Nanobody design against ferrous iron transport protein A

The target, ferrous iron transport protein A or possibly one domain of it: MAPSLNKIPIGQVCRIKEVTASGILRRRLLDLGFVPGGSVFIVRRAPLGDPTAYLVRGALIALREEEAATIDCRVKEEEDAFC

The starting binder, a 126-residue nanobody: QVQLVESGGGLVQAGGSLRLSCAVSGRTEDVELTGWFRQAPGKEREFVAGILSKGGFSYVADSAKGRFTISRDNAKNSVYLQMDSLKPEDTALYYCAAVSLDDLDFDVEQVPWQYWGQGTQVTVSS

Modelled complex:
């Protein structure tokens, strides 16, 4: 249900809920800072629409759509209940 | 081709405020993302906040969320970091950094920040 990172528009911040990748890809994503509880800022898409540049813990990381799709996240996480 | 000059650092008591300025010059139309980093003695450089040149979209690191605000003044080609509710652990050398459109190489996984200022010292006493 949570949207994957590849679907979040430029300029938004999301908070990572889960990384569903396995194997080498999962290890790389975690080492780069894509970890549950972490925040990601969507900076820019390449001219052809893929890959996308993300800011995570101060590093600019280019991920292809299939890689970003393995990261579940939420936009506007701070206040969504009881109002 | 892009130069960044920080100012506004200084000594302040805990709970106080400072506003840092980053003057951007040179090929400013090429700058996509401008941000602030900080480095305390003996620690690694840490991202603080960033702002896109278009749209005004910004992001503040969790350690500073709710206390720091990043903003831009296009008329002055300047980026500001408003720091409120300062704590002694905010003591660091604060750097402005930028990335230009030409430097976003999508063939590499990690794209380095290419332009850096000299830094401005912020010291928060208890």
């Amino acid at each position: 249900m949570a949207p994957s990172l590849n679907k979040i528009p430029i300029g938004q911040v999301c908070r990572i809920k889960e990384v569903t990748a396995s194997g080498i890809l999962r290890r790389r994503l975690l080492d780069l800072g894509f970890v549950p509880g972490g925040s990601v800022f969507i900076v820019r898409r390449a001219p052809l629409g893929d890959p996308t540049a993300y800011l995570v813990r101060g590093a600019l990381i280019a991920l292809r759509e299939e890689e970003a799709a393995t990261i579940d996240c939420r936009v506007k996480e701070e206040e969504d209940a009881f109002c | 081709q892009v130069q960044l000059v920080e100012s506004g650092g200084g000594l302040v008591q805990a709970g106080g405020s400072l506003r840092l300025s980053c003057a951007v010059s040179g090929r400013t139309e090429d700058v996509e993302l401008t941000g602030w980093f900080r480095q305390a003695p003996g620690k690694e450089r840490e991202f603080v906040a960033g702002i896109l040149s278009k749209g005004g979209f910004s992001y503040v690191a969790d350690s500073a969320k709710g206390r720091f605000t990043i903003s831009r003044d296009n008329a002055k080609n300047s980026v500001y970091l408003q720091m409120d509710s300062l704590k002694p652990e905010d003591t660091a050398l604060y750097y402005c950094a930028a990335v230009s459109l030409d430097d976003l190489d999508f063939d590499v996984e990690q794209v380095p920040w290419q332009y850096w200022g000299q830094g401005t010292q912020v010291t928060v006493s208890s």

The site centred on target strands bearing the hydrophobic side chains V13, F41, V43, L55, L60 and I61. Around them lay the charged R15, R28 and R44, and a loop containing A46 and P51. The nanobody met this surface with all three of its CDR loops and part of its framework. Residues are numbered sequentially along each chain, not by an antibody convention.

Every structure and binding effect described here was computed, and none was measured in a laboratory. Each trial mutated the best design so far and was compared with it.

Trial 1. With S58T in CDR2 and F106W in CDR3, the nanobody was predicted to bind better. Binder F106 had rested against target R45, A46, P51 and A53, and the larger tryptophan also reached R44, P47 and T52. Binder position 58 only grazed target V13 and F41 as either residue, while binder Y59 gained target L55. Broader coverage by the tryptophan is a plausible cause, though neither mutation was tested alone. Both were carried forward.

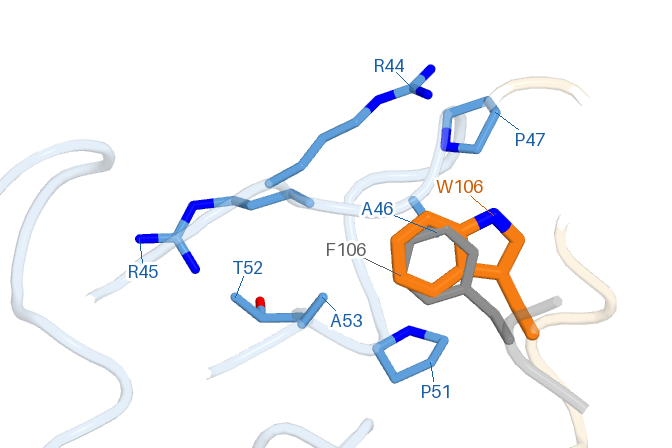
F106W beside target residues R44 through P47 and P51 through A53, with the old side chain gray, the new one orange and the target's residues blue. Only one of the repeated predictions is pictured each time, with dashes for its possible hydrogen bonds; the text counts only contacts that most of the models share.

Trial 2. L52Y and F57Y, both in CDR2, gave a design predicted to bind much worse. The tyrosines kept their predecessors' partners: target F41 and V43 for position 52, and target G11 and F41 for position 57. Binder D62 lost its salt bridge to target R15. Added bulk and hydroxyl groups may suit this nonpolar patch poorly, but the contacts did not single out either mutation. Both were dropped.

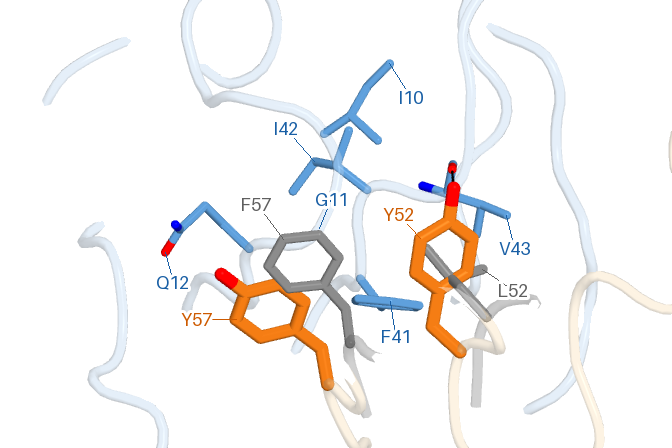
L52Y and F57Y near target G11, F41 and V43.

Trial 3. The CDR1 mutation L33R was predicted to bind far worse. The leucine had sat against target V43 and L60. With arginine, the complex could not be modelled confidently, so its new contacts were unknown. Burying a charge among hydrophobic side chains is usually costly and may have been the problem. Leucine stayed.

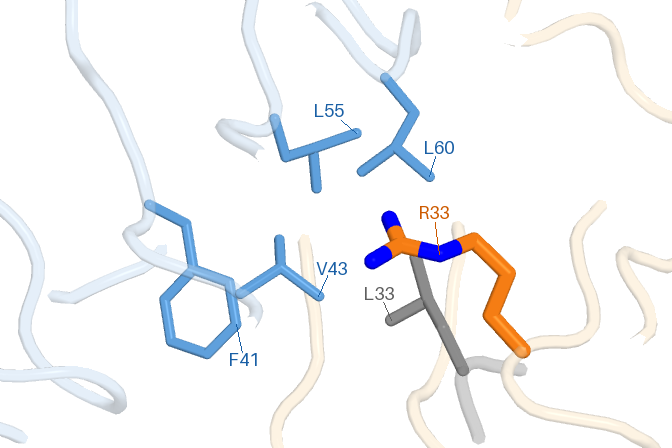
L33R with target F41, V43, L55 and L60.

Trial 4. Pairing L52Y with E109R in CDR3 led to a prediction of worse binding. Binder Y52 still touched target F41 and V43 and added a hydrogen bond to the V43 backbone. Binder E109 had formed a salt bridge with target R28, whereas arginine put a like charge beside it. The arginine did keep target L32 and the backbone pairing with A62, and gained contact with I61, a further hydrogen bond to A62 and a salt bridge to E67. These gains did not rescue the pair, and the loss could not be assigned to either mutation. Neither was kept.

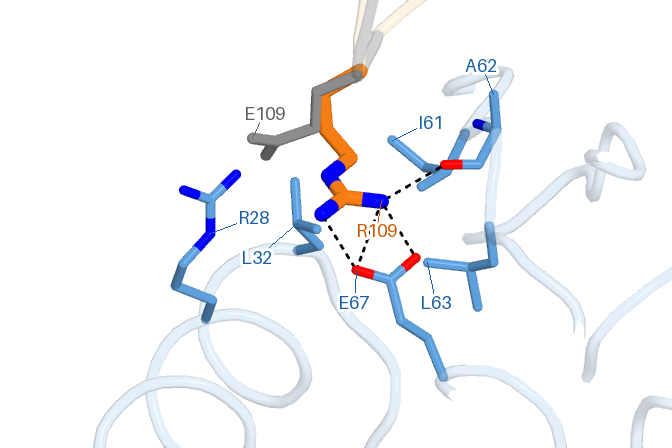
E109R among target R28, L32, I61, A62 and E67.

Trial 5. A nanobody carrying T58V and W106I was predicted to bind worse. Valine, like threonine, only brushed target V13 and F41. Isoleucine at binder position 106 retained just target A46 and P51 from the tryptophan's wide footprint. Together with trial 1, this suggested that a broad ring suits that loop, although position 58 had changed both times. T58 and W106 remained.

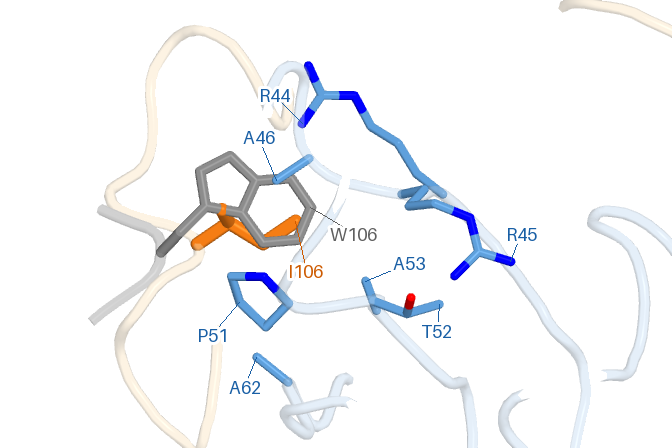
W106I near target R44, R45, A46, P51, T52 and A53.

Trial 6. On its own, L52Q was predicted to bind worse. Glutamine held on to target F41 but left V43. Binder F57 picked up target V13, while binder E32, F37 and F47 lost their packing against target R44, G58 and L55, respectively. A polar amide seemed a poor substitute for leucine on this hydrophobic surface, and it was discarded.

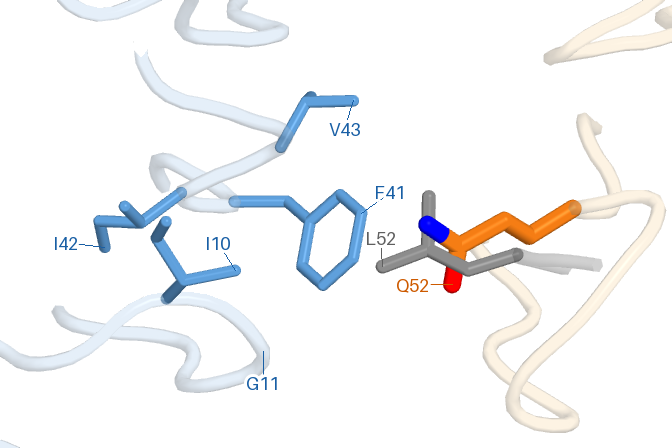
L52Q beside target F41 and V43.

Trial 7. For L52F, the prediction was much worse binding. Phenylalanine kept target F41 and V43 and reached L55, as did binder L33. However, binder F37 lost target G58, binder F47 lost target L55, and binder Y59 lost target V13. The ring may have gained its contact at its neighbours' expense. Taken with the tyrosine and glutamine variants, this implied that position 52 needed leucine's shape as well as its hydrophobicity. L52 was retained.

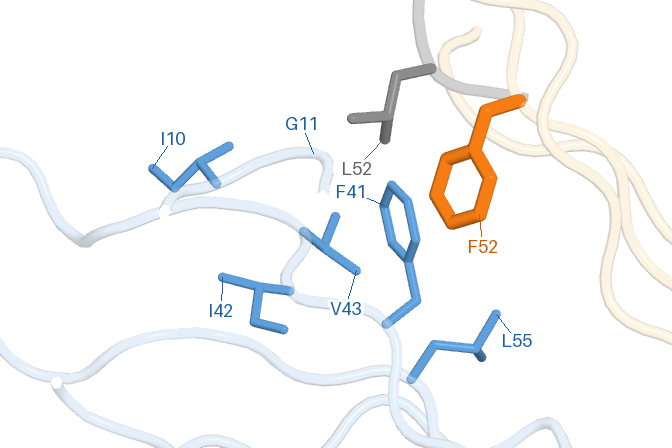
L52F with target F41, V43 and L55.

Trial 8. L33Q and Y59W together were predicted to bind far worse. The nanobody shifted on the target. Binder Q33 kept target L60 but lost V43, and binder W59 gave up the tyrosine's contacts with target V13, S39 and F41, lying instead against L55 and G58. Binder L52 gained target L55, but framework residues F37 and F47 lost their packing on the target. Either mutation could have caused the shift, and both were set aside.

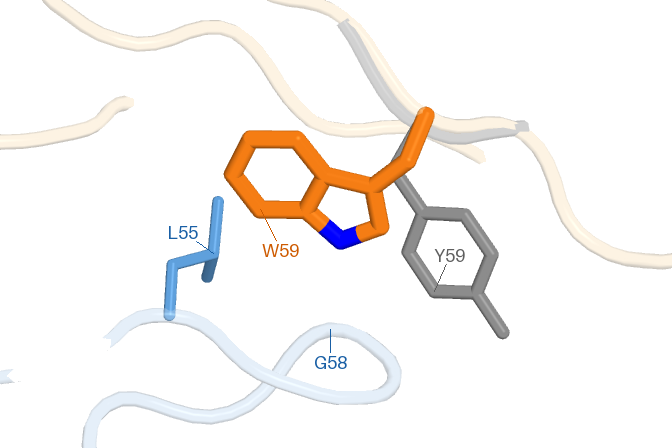
Y59W near target L55 and G58, with the old binder laid onto the new pose.

Trial 9. W113F, in CDR3, was predicted to bind about as well as the best design so far. The tryptophan had touched target L55 and hydrogen-bonded to the backbone of target G58. Phenylalanine has no side-chain donor for that bond, but it touched both target L55 and L60, which perhaps compensated. W113 stayed.

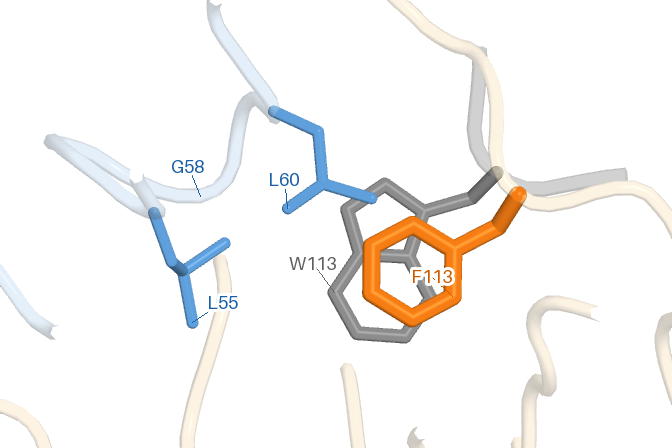
W113F beside target L55, G58 and L60.

Trial 10. Predicted binding was essentially unchanged by E109A. Alanine gave up the salt bridge to target R28 and the packing against target L32, keeping only the backbone hydrogen bond to target A62. The glutamate side chain therefore appeared to contribute little overall, possibly because water competes for such charged groups. The mutation was not adopted.

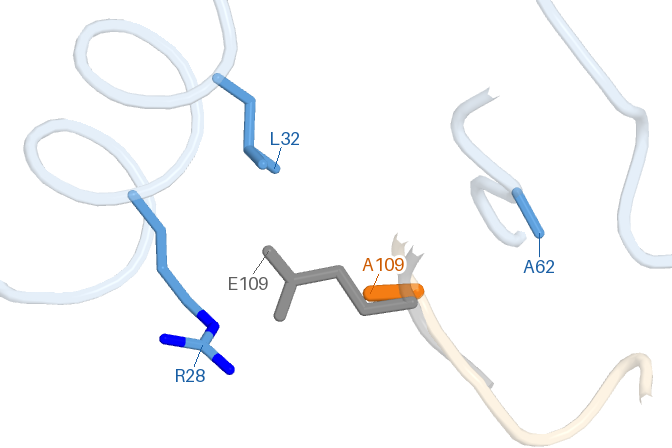
E109A with target R28, L32 and A62.

Trial 11. The CDR3 mutation V99Y was predicted to bind worse. Valine and tyrosine both lay against target L60, so the contacts offered no clear explanation. The larger ring found no new partner and may have fitted the space less well. V99 was kept.

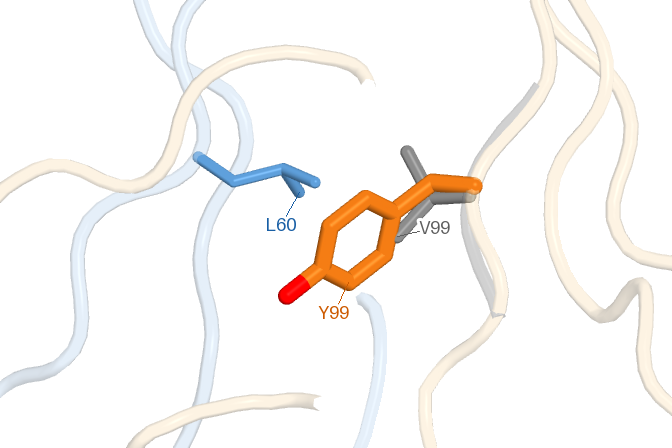
V99Y next to target L60.

Trial 12. Shortening a CDR1 side chain with E32D gave a design predicted to bind better. Glutamate had both packed against target R44 and formed a salt bridge with it, while aspartate kept only the salt bridge. Binder W113 also gained target L60. The shorter, less flexible acid may have held the charge pair at lower cost, though the contacts did not establish this. D32 joined T58 and W106 in the best design so far.

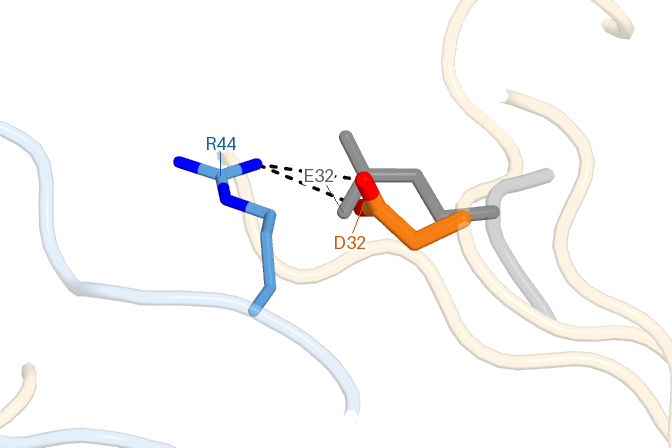
E32D facing target R44.

Trial 13. With L101N in CDR3, the nanobody was predicted to bind much worse. Leucine had lain against target R44, which asparagine scarcely reached. Binder D32 and W106 gained packing on that arginine, but the salt bridges from binder D102 to target R44 and from binder D62 to target R15 disappeared. Arginine has a nonpolar stem as well as a charged tip, and leucine probably supported that stem. L101 remained.

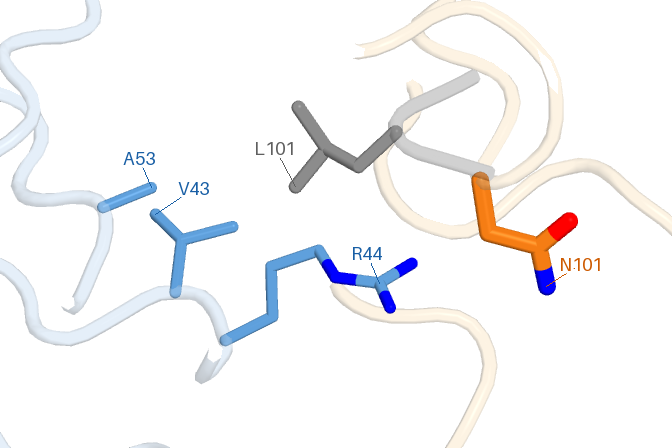
L101N near target V43, R44 and A53.

Trial 14. V111P, also in CDR3, was predicted to bind worse. Proline still touched target L60 but lost the valine's backbone hydrogen bond to it. Binder L33 lost target V43 and L60, and binder L52 lost target V43, which binder L101 now touched. Proline lacks a backbone NH and restricts the chain, so it probably disrupted the pairing with the target strand. It was dropped.

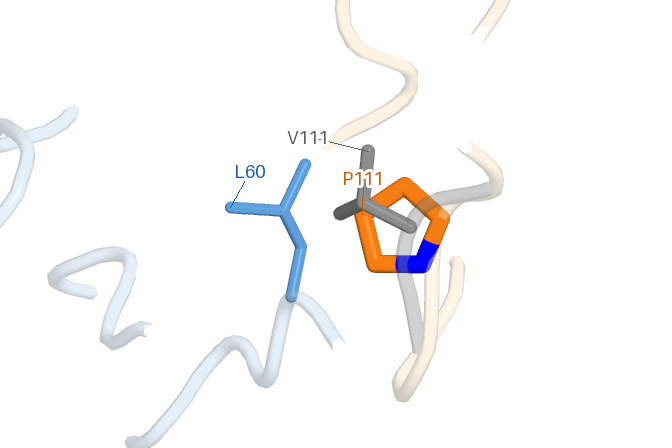
V111P beside target L60.

Trial 15. The CDR3 mutation D102T was predicted to bind about equally well. Aspartate had made a salt bridge with target R44, and threonine made only slight contact. With binder D32 already paired to that arginine, a second acid may have added little. D102 was left in place.

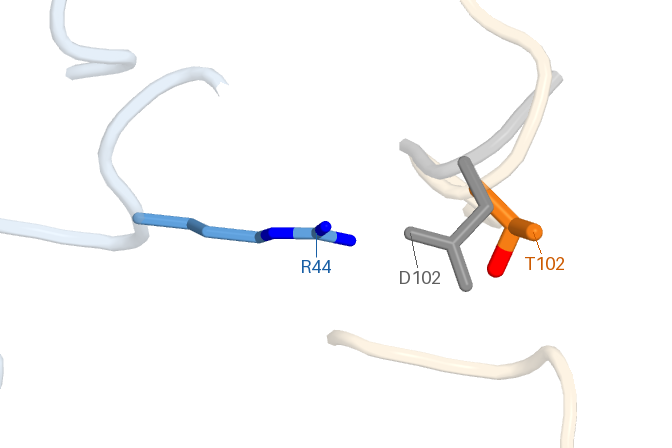
D102T with target R44.

Trial 16. Tried again, now in the design carrying D32, V99Y was predicted to bind far worse. Tyrosine once more touched target L60, as valine had. Binder Q110 gained target A59, and binder E109 came near the like charge of target E67. These changes hinted that the ring disturbed CDR3, though they did not fully account for the loss. Valine stayed.

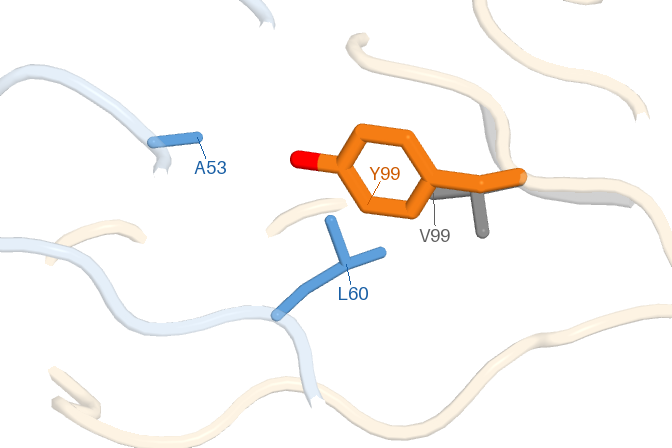
V99Y near target A53 and L60.

Trial 17. The prediction for Y59R, in CDR2, was worse binding. Tyrosine had spanned target V13, S39, F41 and L55. Arginine kept V13 and F41 but brought its positive charge close to target K76, and binder D62 lost its salt bridge to target R15. Reduced packing and charge repulsion probably both contributed. Y59 was retained.

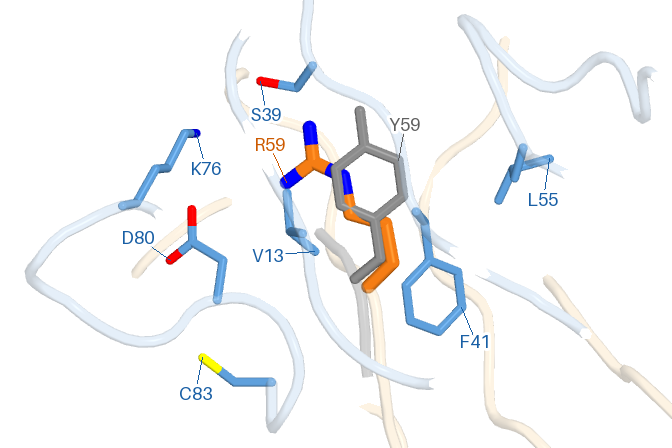
Y59R among target V13, S39, F41, L55 and K76.

The best design overall was the one from trial 12, carrying E32D, S58T and F106W. It was predicted to bind better than the starting nanobody, and its modelled interface was moderately confident.

The final sequence: QVQLVESGGGLVQAGGSLRLSCAVSGRTEDVDLTGWFRQAPGKEREFVAGILSKGGFTYVADSAKGRFTISRDNAKNSVYLQMDSLKPEDTALYYCAAVSLDDLDWDVEQVPWQYWGQGTQVTVSS

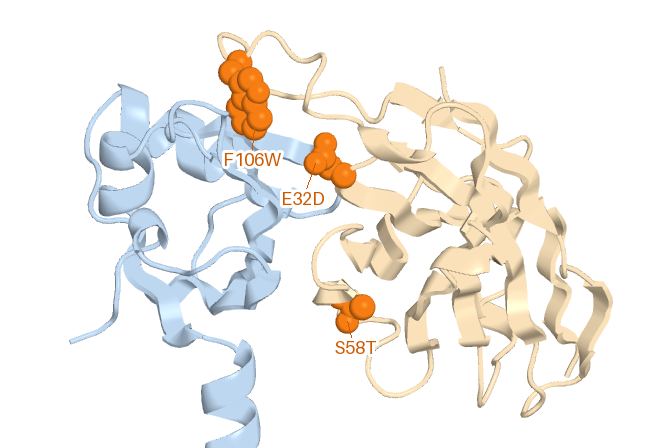
The whole final complex, with the target pale blue, the binder pale orange and the side chains that differ from the start as orange spheres.

On this target, the predictions favored closely fitted hydrophobic side chains over the strands: binder L33 on target V43 and L60, binder L52 on target F41 and V43, and binder V99 on target L60. Binder Y59 spanned the neighbouring surface, with F37, F47 and F57 completing the packing. Designs with a large aromatic at binder position 106, against the target's A46 to P51 loop, were preferred, although that position was never changed alone.

Around target R44, the predictions favored a short acid at binder position 32 and leucine at 101. Binder position 111 was better served by valine, which could pair its backbone with target L60, than by proline. The charges at binder positions 102 and 109 could each be removed with little predicted effect, and position 113 accepted phenylalanine. The changes to avoid were rings at binder positions 52 and 99, polar replacements for the interface leucines, proline at 111 and a positive charge at 59, near target K76.